Minibinder interface with a DUF4440 domain-containing protein

The binder covers a patch of the target where helices, strands and loops meet, mixing aromatic and aliphatic side chains with acidic and basic ones. The target is a DUF4440 domain-containing protein from unclassified Hyphomicrobiales, and the sequence shown may be one domain of it.

Target sequence: MERSLLDCATAEIVERHEFFVRWYTDPSPDGAEFARSETAFDAEFVMVTPDGDAHGHAQVIEFLRGARGSADAGFRIAIEAVEPLWQGEDAILVGYVEAQQRDGLSTRRRSSALFVRSEAAPQGVAWRHLQETWLDMKT

Starting binder, 86 residues: SRELAEALLAGDIEKARRLLRKVVRRKRKNFSAIVVYFTLKDTIHALAVEKKGAGISNDPEFRARFQRLTEILPELLEEVEEEEAQ

Modelled complex:
Amino acid sequence: MERSLLDCATAEIVERHEFFVRWYTDPSPDGAEFARSETAFDAEFVMVTPDGDAHGHAQVIEFLRGARGSADAGFRIAIEAVEPLWQGEDAILVGYVEAQQRDGLSTRRRSSALFVRSEAAPQGVAWRHLQETWLDMKT
Amino acid sequence: SRELAEALLAGDIEKARRLLRKVVRRKRKNFSAIVVYFTLKDTIHALAVEKKGAGISNDPEFRARFQRLTEILPELLEEVEEEEAQ
Repeated sequence: MERSLLDCATAEIVERHEFFVRWYTDPSPDGAEFARSETAFDAEFVMVTPDGDAHGHAQVIEFLRGARGSADAGFRIAIEAVEPLWQGEDAILVGYVEAQQRDGLSTRRRSSALFVRSEAAPQGVAWRHLQETWLDMKT
Repeated sequence: SRELAEALLAGDIEKARRLLRKVVRRKRKNFSAIVVYFTLKDTIHALAVEKKGAGISNDPEFRARFQRLTEILPELLEEVEEEEAQ
């Protein structure tokens, strides 16, 4: 039985953020793992950060490349509340919450991510668009 | 980097420039303007929530100030990076 788009997208969300934690906290990480992670992003990928700025594929890859070893060992990401919002034949829109701990500060953001089917991508779907909104939470 | 975010949030651009020079000098060839840009935006927001409370993202004055900071940051980073490369 073939994996559903939701299963593919959910795995991609979780595994990619696990990679971010390893990449940001490890000054000597495996470069082959980074190369595989690059294939997860569609060539026309756009990310809209919580402030409303839009960043294309090249800017996001440049950010990720420069982020190697940029965070201390306390850096953590937790993925919460993954849910399908809409699904077509070759694409799925998924909502989730991302909670981060970094530099003694906690942040949470709600994300909407569009994935498209891609044989080249590690989980069979590629990030096509990501929109983030801050959750202003005191804890 | 918290101190730098605090200076920017307070509007003290000259202090922010001095602090940024220290970061560039410390990092040398490992300095990444795009990483600093993304990280500072998140840190400034987190500090604003800590100091002024939940819901700050919906405050029009904060939104306008934050937007002005994001417009200034790329130029500031470029200026300091060029300055330290000489």

All structures and binding effects here are computed, and none are measured. The binder makes most of its contacts through its third helix. Each trial applies one or more replacements to the parent, meaning the best design so far, and is compared with it.

Trial 1. Following Ala46Gly, predicted binding to the target is essentially unaltered. Ala46, in the third helix, rests against the target's Leu105, whereas glycine only grazes Leu105 and Thr107. The binder's Glu50 now packs on Leu105, which may make up for the missing methyl group. The parent stays.

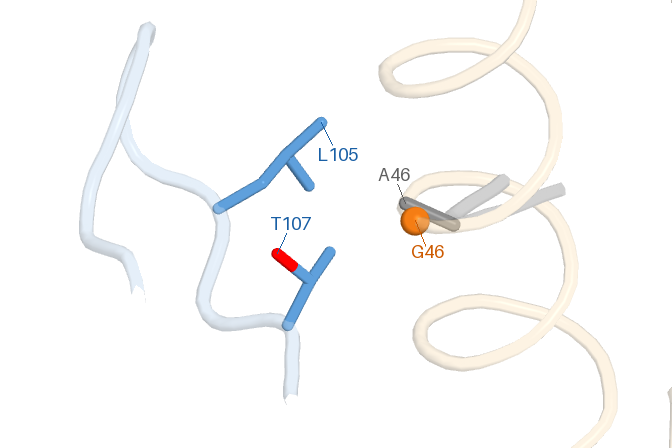
Ala46Gly beside target Leu105 and Thr107, with the old side chain gray, the new one orange and target residues blue. In every panel, a dashed line is a polar contact in that particular model; the text goes by what most predictions agree on, which may be fewer bonds.

Trial 2. The computed annotation for Ile34Leu/Phe66Leu is affinity-neutral. Leucine at 34 keeps isoleucine's contacts with the target's Glu62 and Phe63 but gives up Gln59. In the fifth helix, Leu66 no longer reaches the target's Asp51 and Trp134, and binder Tyr37 loses its hydrogen bond to Asp53. These contacts seem dispensable, but the pair offers no gain and is not kept.

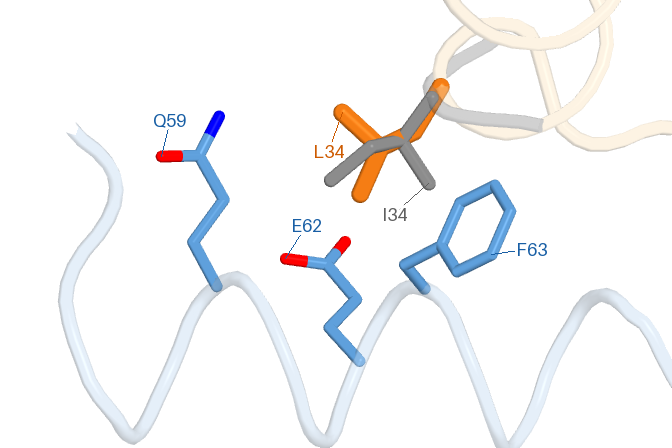
Ile34Leu with target Gln59, Glu62 and Phe63.

Trial 3. By the model's reckoning, Lys41Leu/Phe66Leu is a far weaker binder than the parent. Lys41, in the third helix, forms salt bridges with the target's Asp51 and Asp53, which leucine cannot do, and the variant finds no reliable binding position. Since Phe66Leu is tolerated in trial 2, the lost charge is the likelier cause.

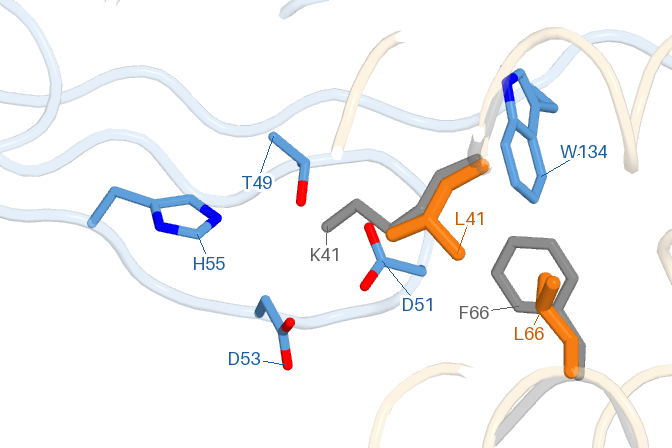
Lys41Leu/Phe66Leu laid onto the parent's pose, near target Asp51, Asp53 and Trp134.

Trial 4. After Ala46Val/Ser57Gly, the binder is predicted to bind much more loosely. No dependable pose emerges. Branched valine may crowd the target's Leu105, while glycine removes the side chain of Ser57, a fourth-helix residue that hydrogen-bonds to the target's Asp136. The two effects cannot be separated here.

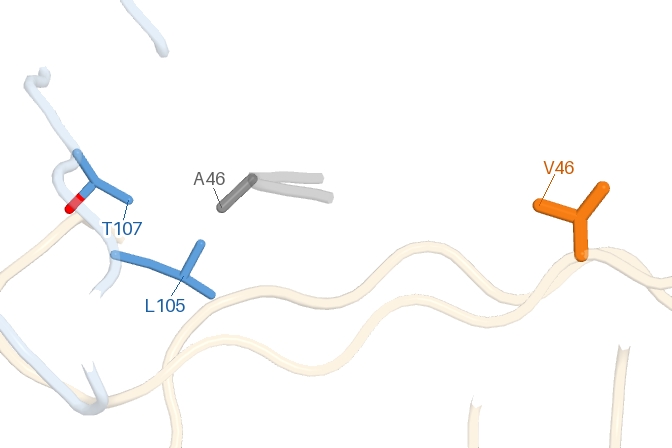
Ala46Val laid onto the parent's pose, beside target Leu105 and Thr107.

Trial 5. The modelled verdict on Arg2Lys/Ile34Phe is reduced binding. Position 2, in the first helix, only brushes the target with either side chain. Phe34 keeps the target's Glu62 but loses Gln59 and Phe63, and binder Gly55 loses its backbone hydrogen bond to Asp136. The ring may fit poorly against the target helix, although this pair does not isolate it.

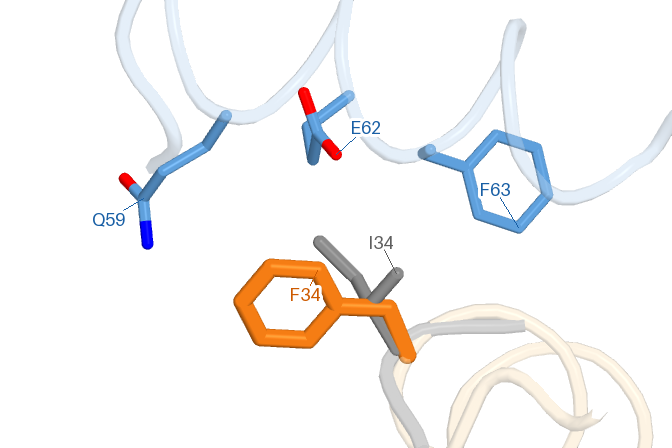
Ile34Phe with target Gln59, Glu62 and Phe63.

Trial 6. With Lys41Asn, predicted affinity for the target decreases sharply. The variant has no well-defined placement. Asparagine is polar, but it is short and uncharged and cannot form salt bridges with the target's Asp51 and Asp53. This single replacement suggests that the site needs lysine's charge, its reach, or both.

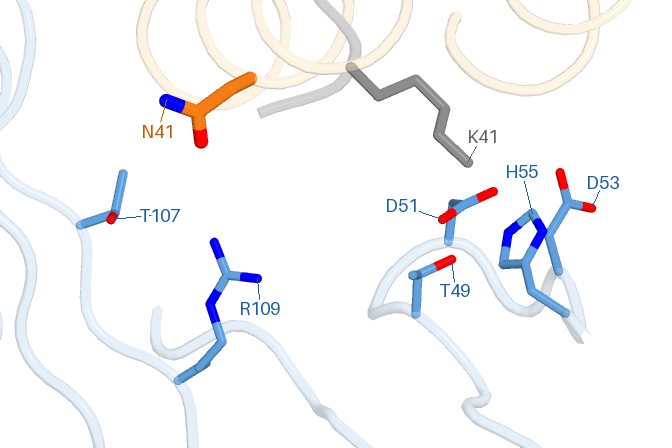
Lys41Asn laid onto the parent's pose, near target Asp51 and Asp53.

Trial 7. Following Ile34Tyr, predicted binding is reduced. Like phenylalanine, tyrosine retains only Glu62 of isoleucine's three target partners, and binder Tyr37 loses its hydrogen bond to Asp53. Both aromatic rings lose Phe63 while leucine keeps it, so an aliphatic side chain appears to suit this spot better.

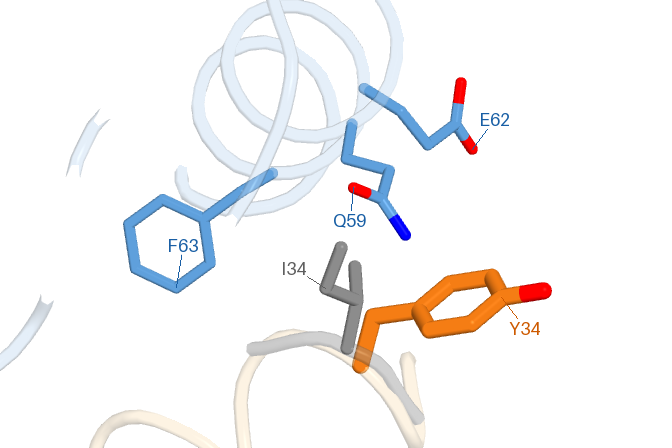
Ile34Tyr with target Gln59, Glu62 and Phe63.

Trial 8. The computed annotation for Ala46Lys/Val49Phe is strongly affinity-reducing. In the parent, these compact third-helix residues lie against the target's Leu105 and Asp136, respectively. Both replacements add bulk, and the variant cannot be placed with confidence. Crowding at either site is plausible.

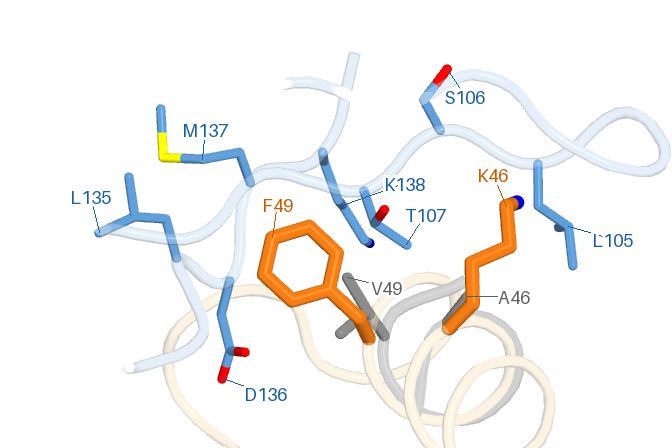
Ala46Lys/Val49Phe laid onto the parent's pose, near target Leu105, Thr107 and Asp136.

Trial 9. By the model's reckoning, Lys41Tyr/Ile56His binds far more weakly than the parent. Its pose is uncertain. Tyrosine removes the positive charge facing the target's Asp51 and Asp53, which may be enough to explain the result. Binder Ile56 bonds to the target's Asp136 through its backbone, and histidine's effect there is unknown.

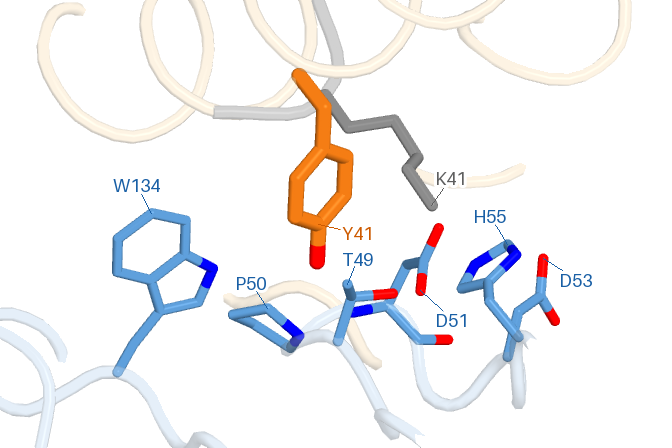
Lys41Tyr with target Asp51, Asp53 and His55.

Trial 10. After Glu50Asp/Ala54Val, the binder is expected to bind much more loosely. No convincing pose results. The parent's Glu50 only skims the target's Leu105, and its Ala54 skims Asp136 and Lys138, so the contacts do not explain the drop. Both new residues favor helices less than the old ones, which could disturb the binder's own shape.

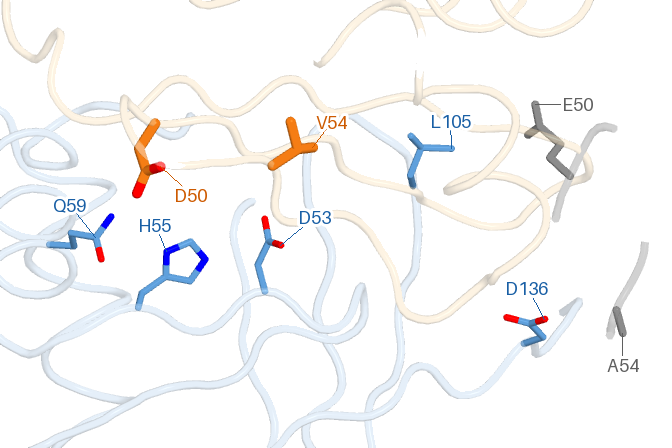
Glu50Asp/Ala54Val laid onto the parent's pose, with target Leu105 and Asp136 among the residues drawn.

Trial 11. The modelled verdict on Phe38Met is improved binding. Phe38, in the third helix, packs against the target's Thr49, His55 and Phe63. Methionine keeps the last two, and binder Glu50 gains contact with Leu105. A flexible hydrophobic chain may settle here more easily than a rigid ring, even with a partner lost. This variant becomes the parent.

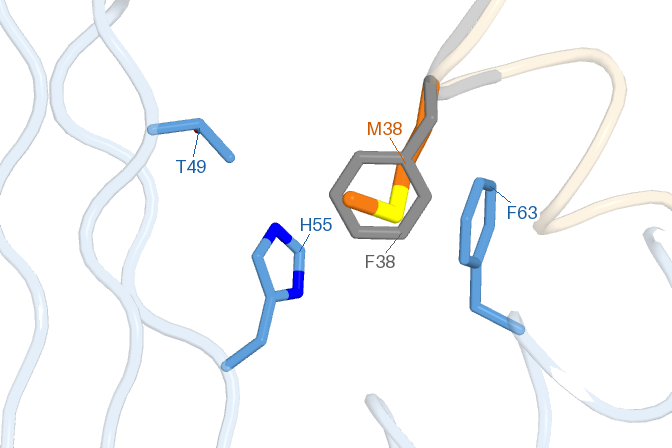
Phe38Met with target Thr49, His55 and Phe63.

Trial 12. With Asp42Glu/Glu50Pro, predicted affinity decreases greatly. Glutamate at 42 keeps aspartate's salt bridge to the target's Arg109 and its contact with Trp134. Pro50 loses Leu105, and binder His45 and Ser57 lose their hydrogen bonds to Asp136. Proline may distort the third helix, but the longer acid cannot be cleared of blame.

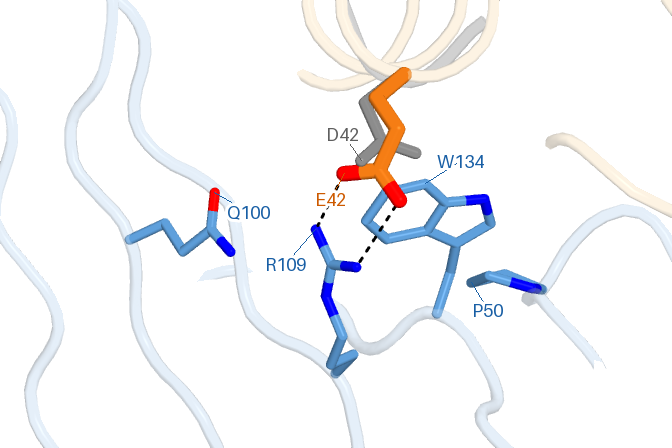
Asp42Glu with target Arg109 and Trp134.

Trial 13. Following Thr39Trp/Ser57Ala, predicted binding is enhanced. Thr39 packs only against the target's Arg102. Tryptophan adds Tyr24, Phe63 and Phe75 and hydrogen-bonds to Ser70, apparently filling an aromatic pocket. Ala57 gives up serine's bonds to Asp136. The pose shifts, bringing binder Phe31 onto Ser70 and binder Thr43 into a hydrogen bond with Arg102. Tryptophan is the likelier source of the gain, though it is not tested alone. Both replacements pass into the parent.

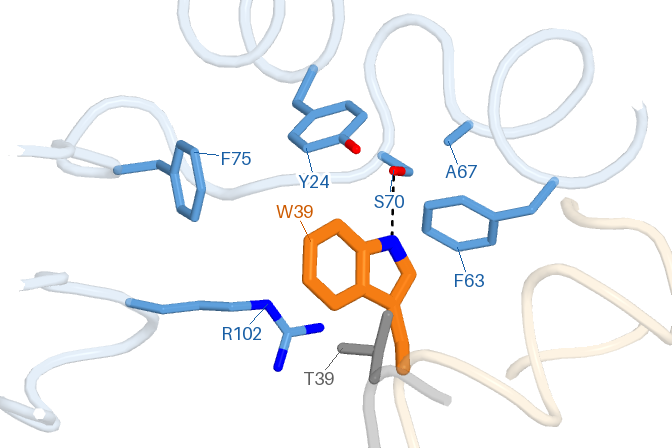
Thr39Trp with target Tyr24, Phe63, Ser70, Phe75 and Arg102.

Trial 14. The computed annotation for His45Gln/Leu47Ala is affinity-enhancing. Gln45 preserves histidine's packing on the target's Asp51 and Trp134 and its hydrogen bond to Trp134, and its amide adds a bond to the Asp51 backbone. Ala47 still touches Leu105. Perhaps given room by the smaller residue, binder Arg2 now packs on Leu105 and bonds to the Gly104 backbone. Either replacement could contribute, and both are carried forward.

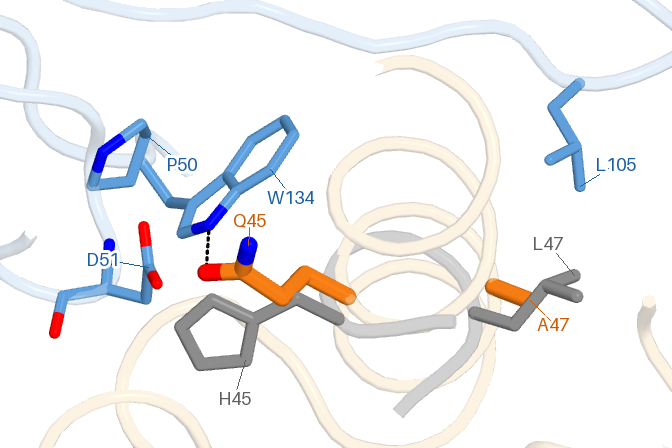
His45Gln/Leu47Ala with target Asp51, Leu105 and Trp134.

Trial 15. By the model's reckoning, Thr43Leu is a weaker binder than the parent. Leucine trades threonine's hydrogen bond to the target's Arg102 for packing on Asp103. One helical turn away, binder Trp39 loses Tyr24, Phe63 and its bond to Ser70. The small polar residue thus seems to help keep the tryptophan seated.

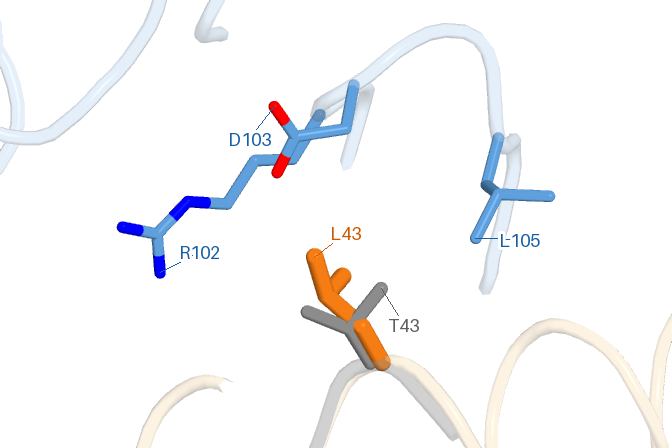
Thr43Leu with target Arg102, Asp103 and Leu105.

Trial 16. After Ser32Thr/Trp39Thr, the binder is predicted to bind far more loosely. It no longer adopts a reliable pose. Ser32 lies in a loop without lasting target contact, so suspicion falls on removing tryptophan from the aromatic pocket. Earlier parents do dock with Thr39, however, so Thr32 or the replacements adopted since may also matter.

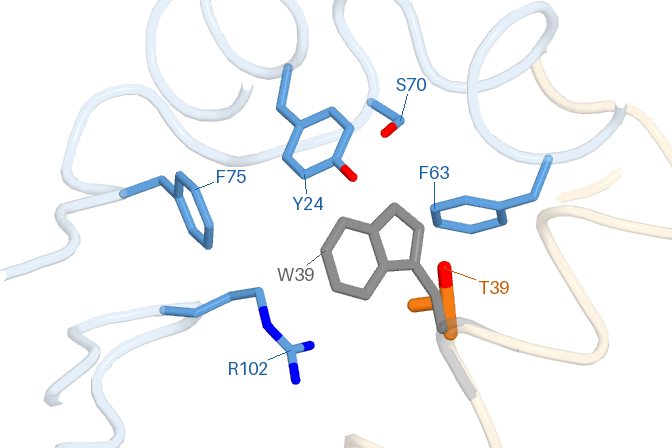
Trp39Thr laid onto the parent's pose, near target Tyr24, Phe63, Ser70, Phe75 and Arg102.

Trial 17. The modelled verdict on Asp42Glu/Gln45Ala is greatly reduced binding. The parent's Asp42 now forms salt bridges with both Arg102 and Arg109 of the target, and glutamate keeps only the latter. Ala45 still touches Trp134 but loses both of glutamine's hydrogen bonds. Binder Phe31 also leaves Gly69 and Ser70. The thinner polar network probably explains the drop, with each replacement's share unknown.

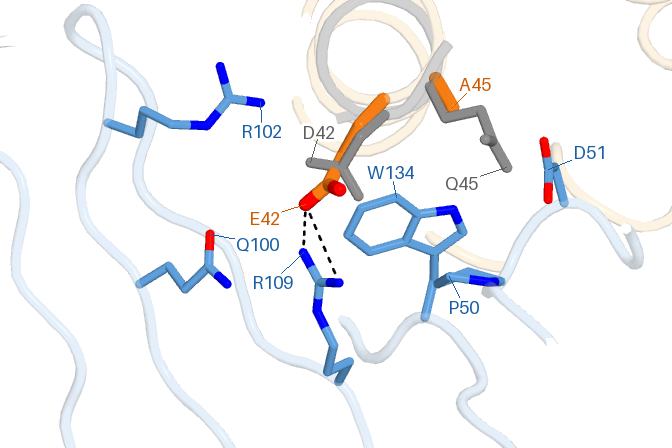
Asp42Glu/Gln45Ala with target Asp51, Arg102, Arg109 and Trp134.

Trial 18. With Phe31Thr/Glu50Trp, predicted affinity decreases steeply. The binder takes a different pose. Thr31 leaves the target's Gly69 and Ser70 and only brushes Lys138, while Trp50 lands on His55, Gln59 and Phe63, away from glutamate's partner Leu105. These new contacts apparently cannot make up for the arrangement they displace.

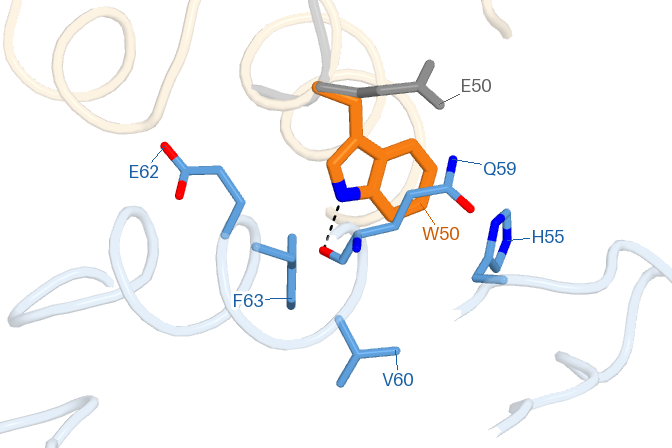
Glu50Trp near target His55, Gln59 and Phe63, with the parent laid onto the variant's pose.

The best design overall comes from trial 14 and carries Phe38Met/Thr39Trp/His45Gln/Leu47Ala/Ser57Ala. It is predicted to bind far better than the starting binder, with a confidently modelled interface.

Final binder: SRELAEALLAGDIEKARRLLRKVVRRKRKNFSAIVVYMWLKDTIQAAAVEKKGAGIANDPEFRARFQRLTEILPELLEEVEEEEAQ

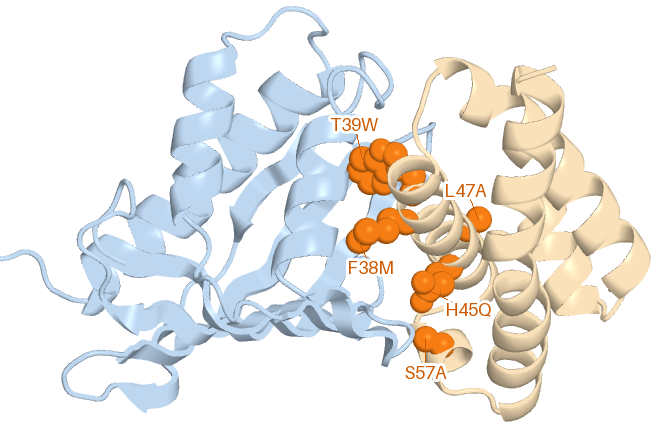
The final complex, with the target pale blue, the binder pale orange and side chains that differ from the start as orange spheres.

The predictions favor a binder whose third helix carries both a hydrophobic and a polar group of contacts. Around the target's Phe63, they favor isoleucine or leucine at binder position 34, methionine at 38, and tryptophan at 39 reaching Tyr24 and Phe75. On the polar side, they favor Lys41 against the target's Asp51 and Asp53, Asp42 against Arg102 and Arg109, Thr43 bonding to Arg102, and Gln45 bonding to Asp51 and Trp134. Small residues suit binder positions 46 and 47, near the target's Trp134 and Leu105.

The clearest things to avoid are an uncharged residue at 41, an aromatic ring at 34 and leucine at 43. Extra bulk at 46 or 49, glutamate at 42, and aspartate, proline or tryptophan at 50 are also disfavored by the predictions, though only on evidence from paired replacements.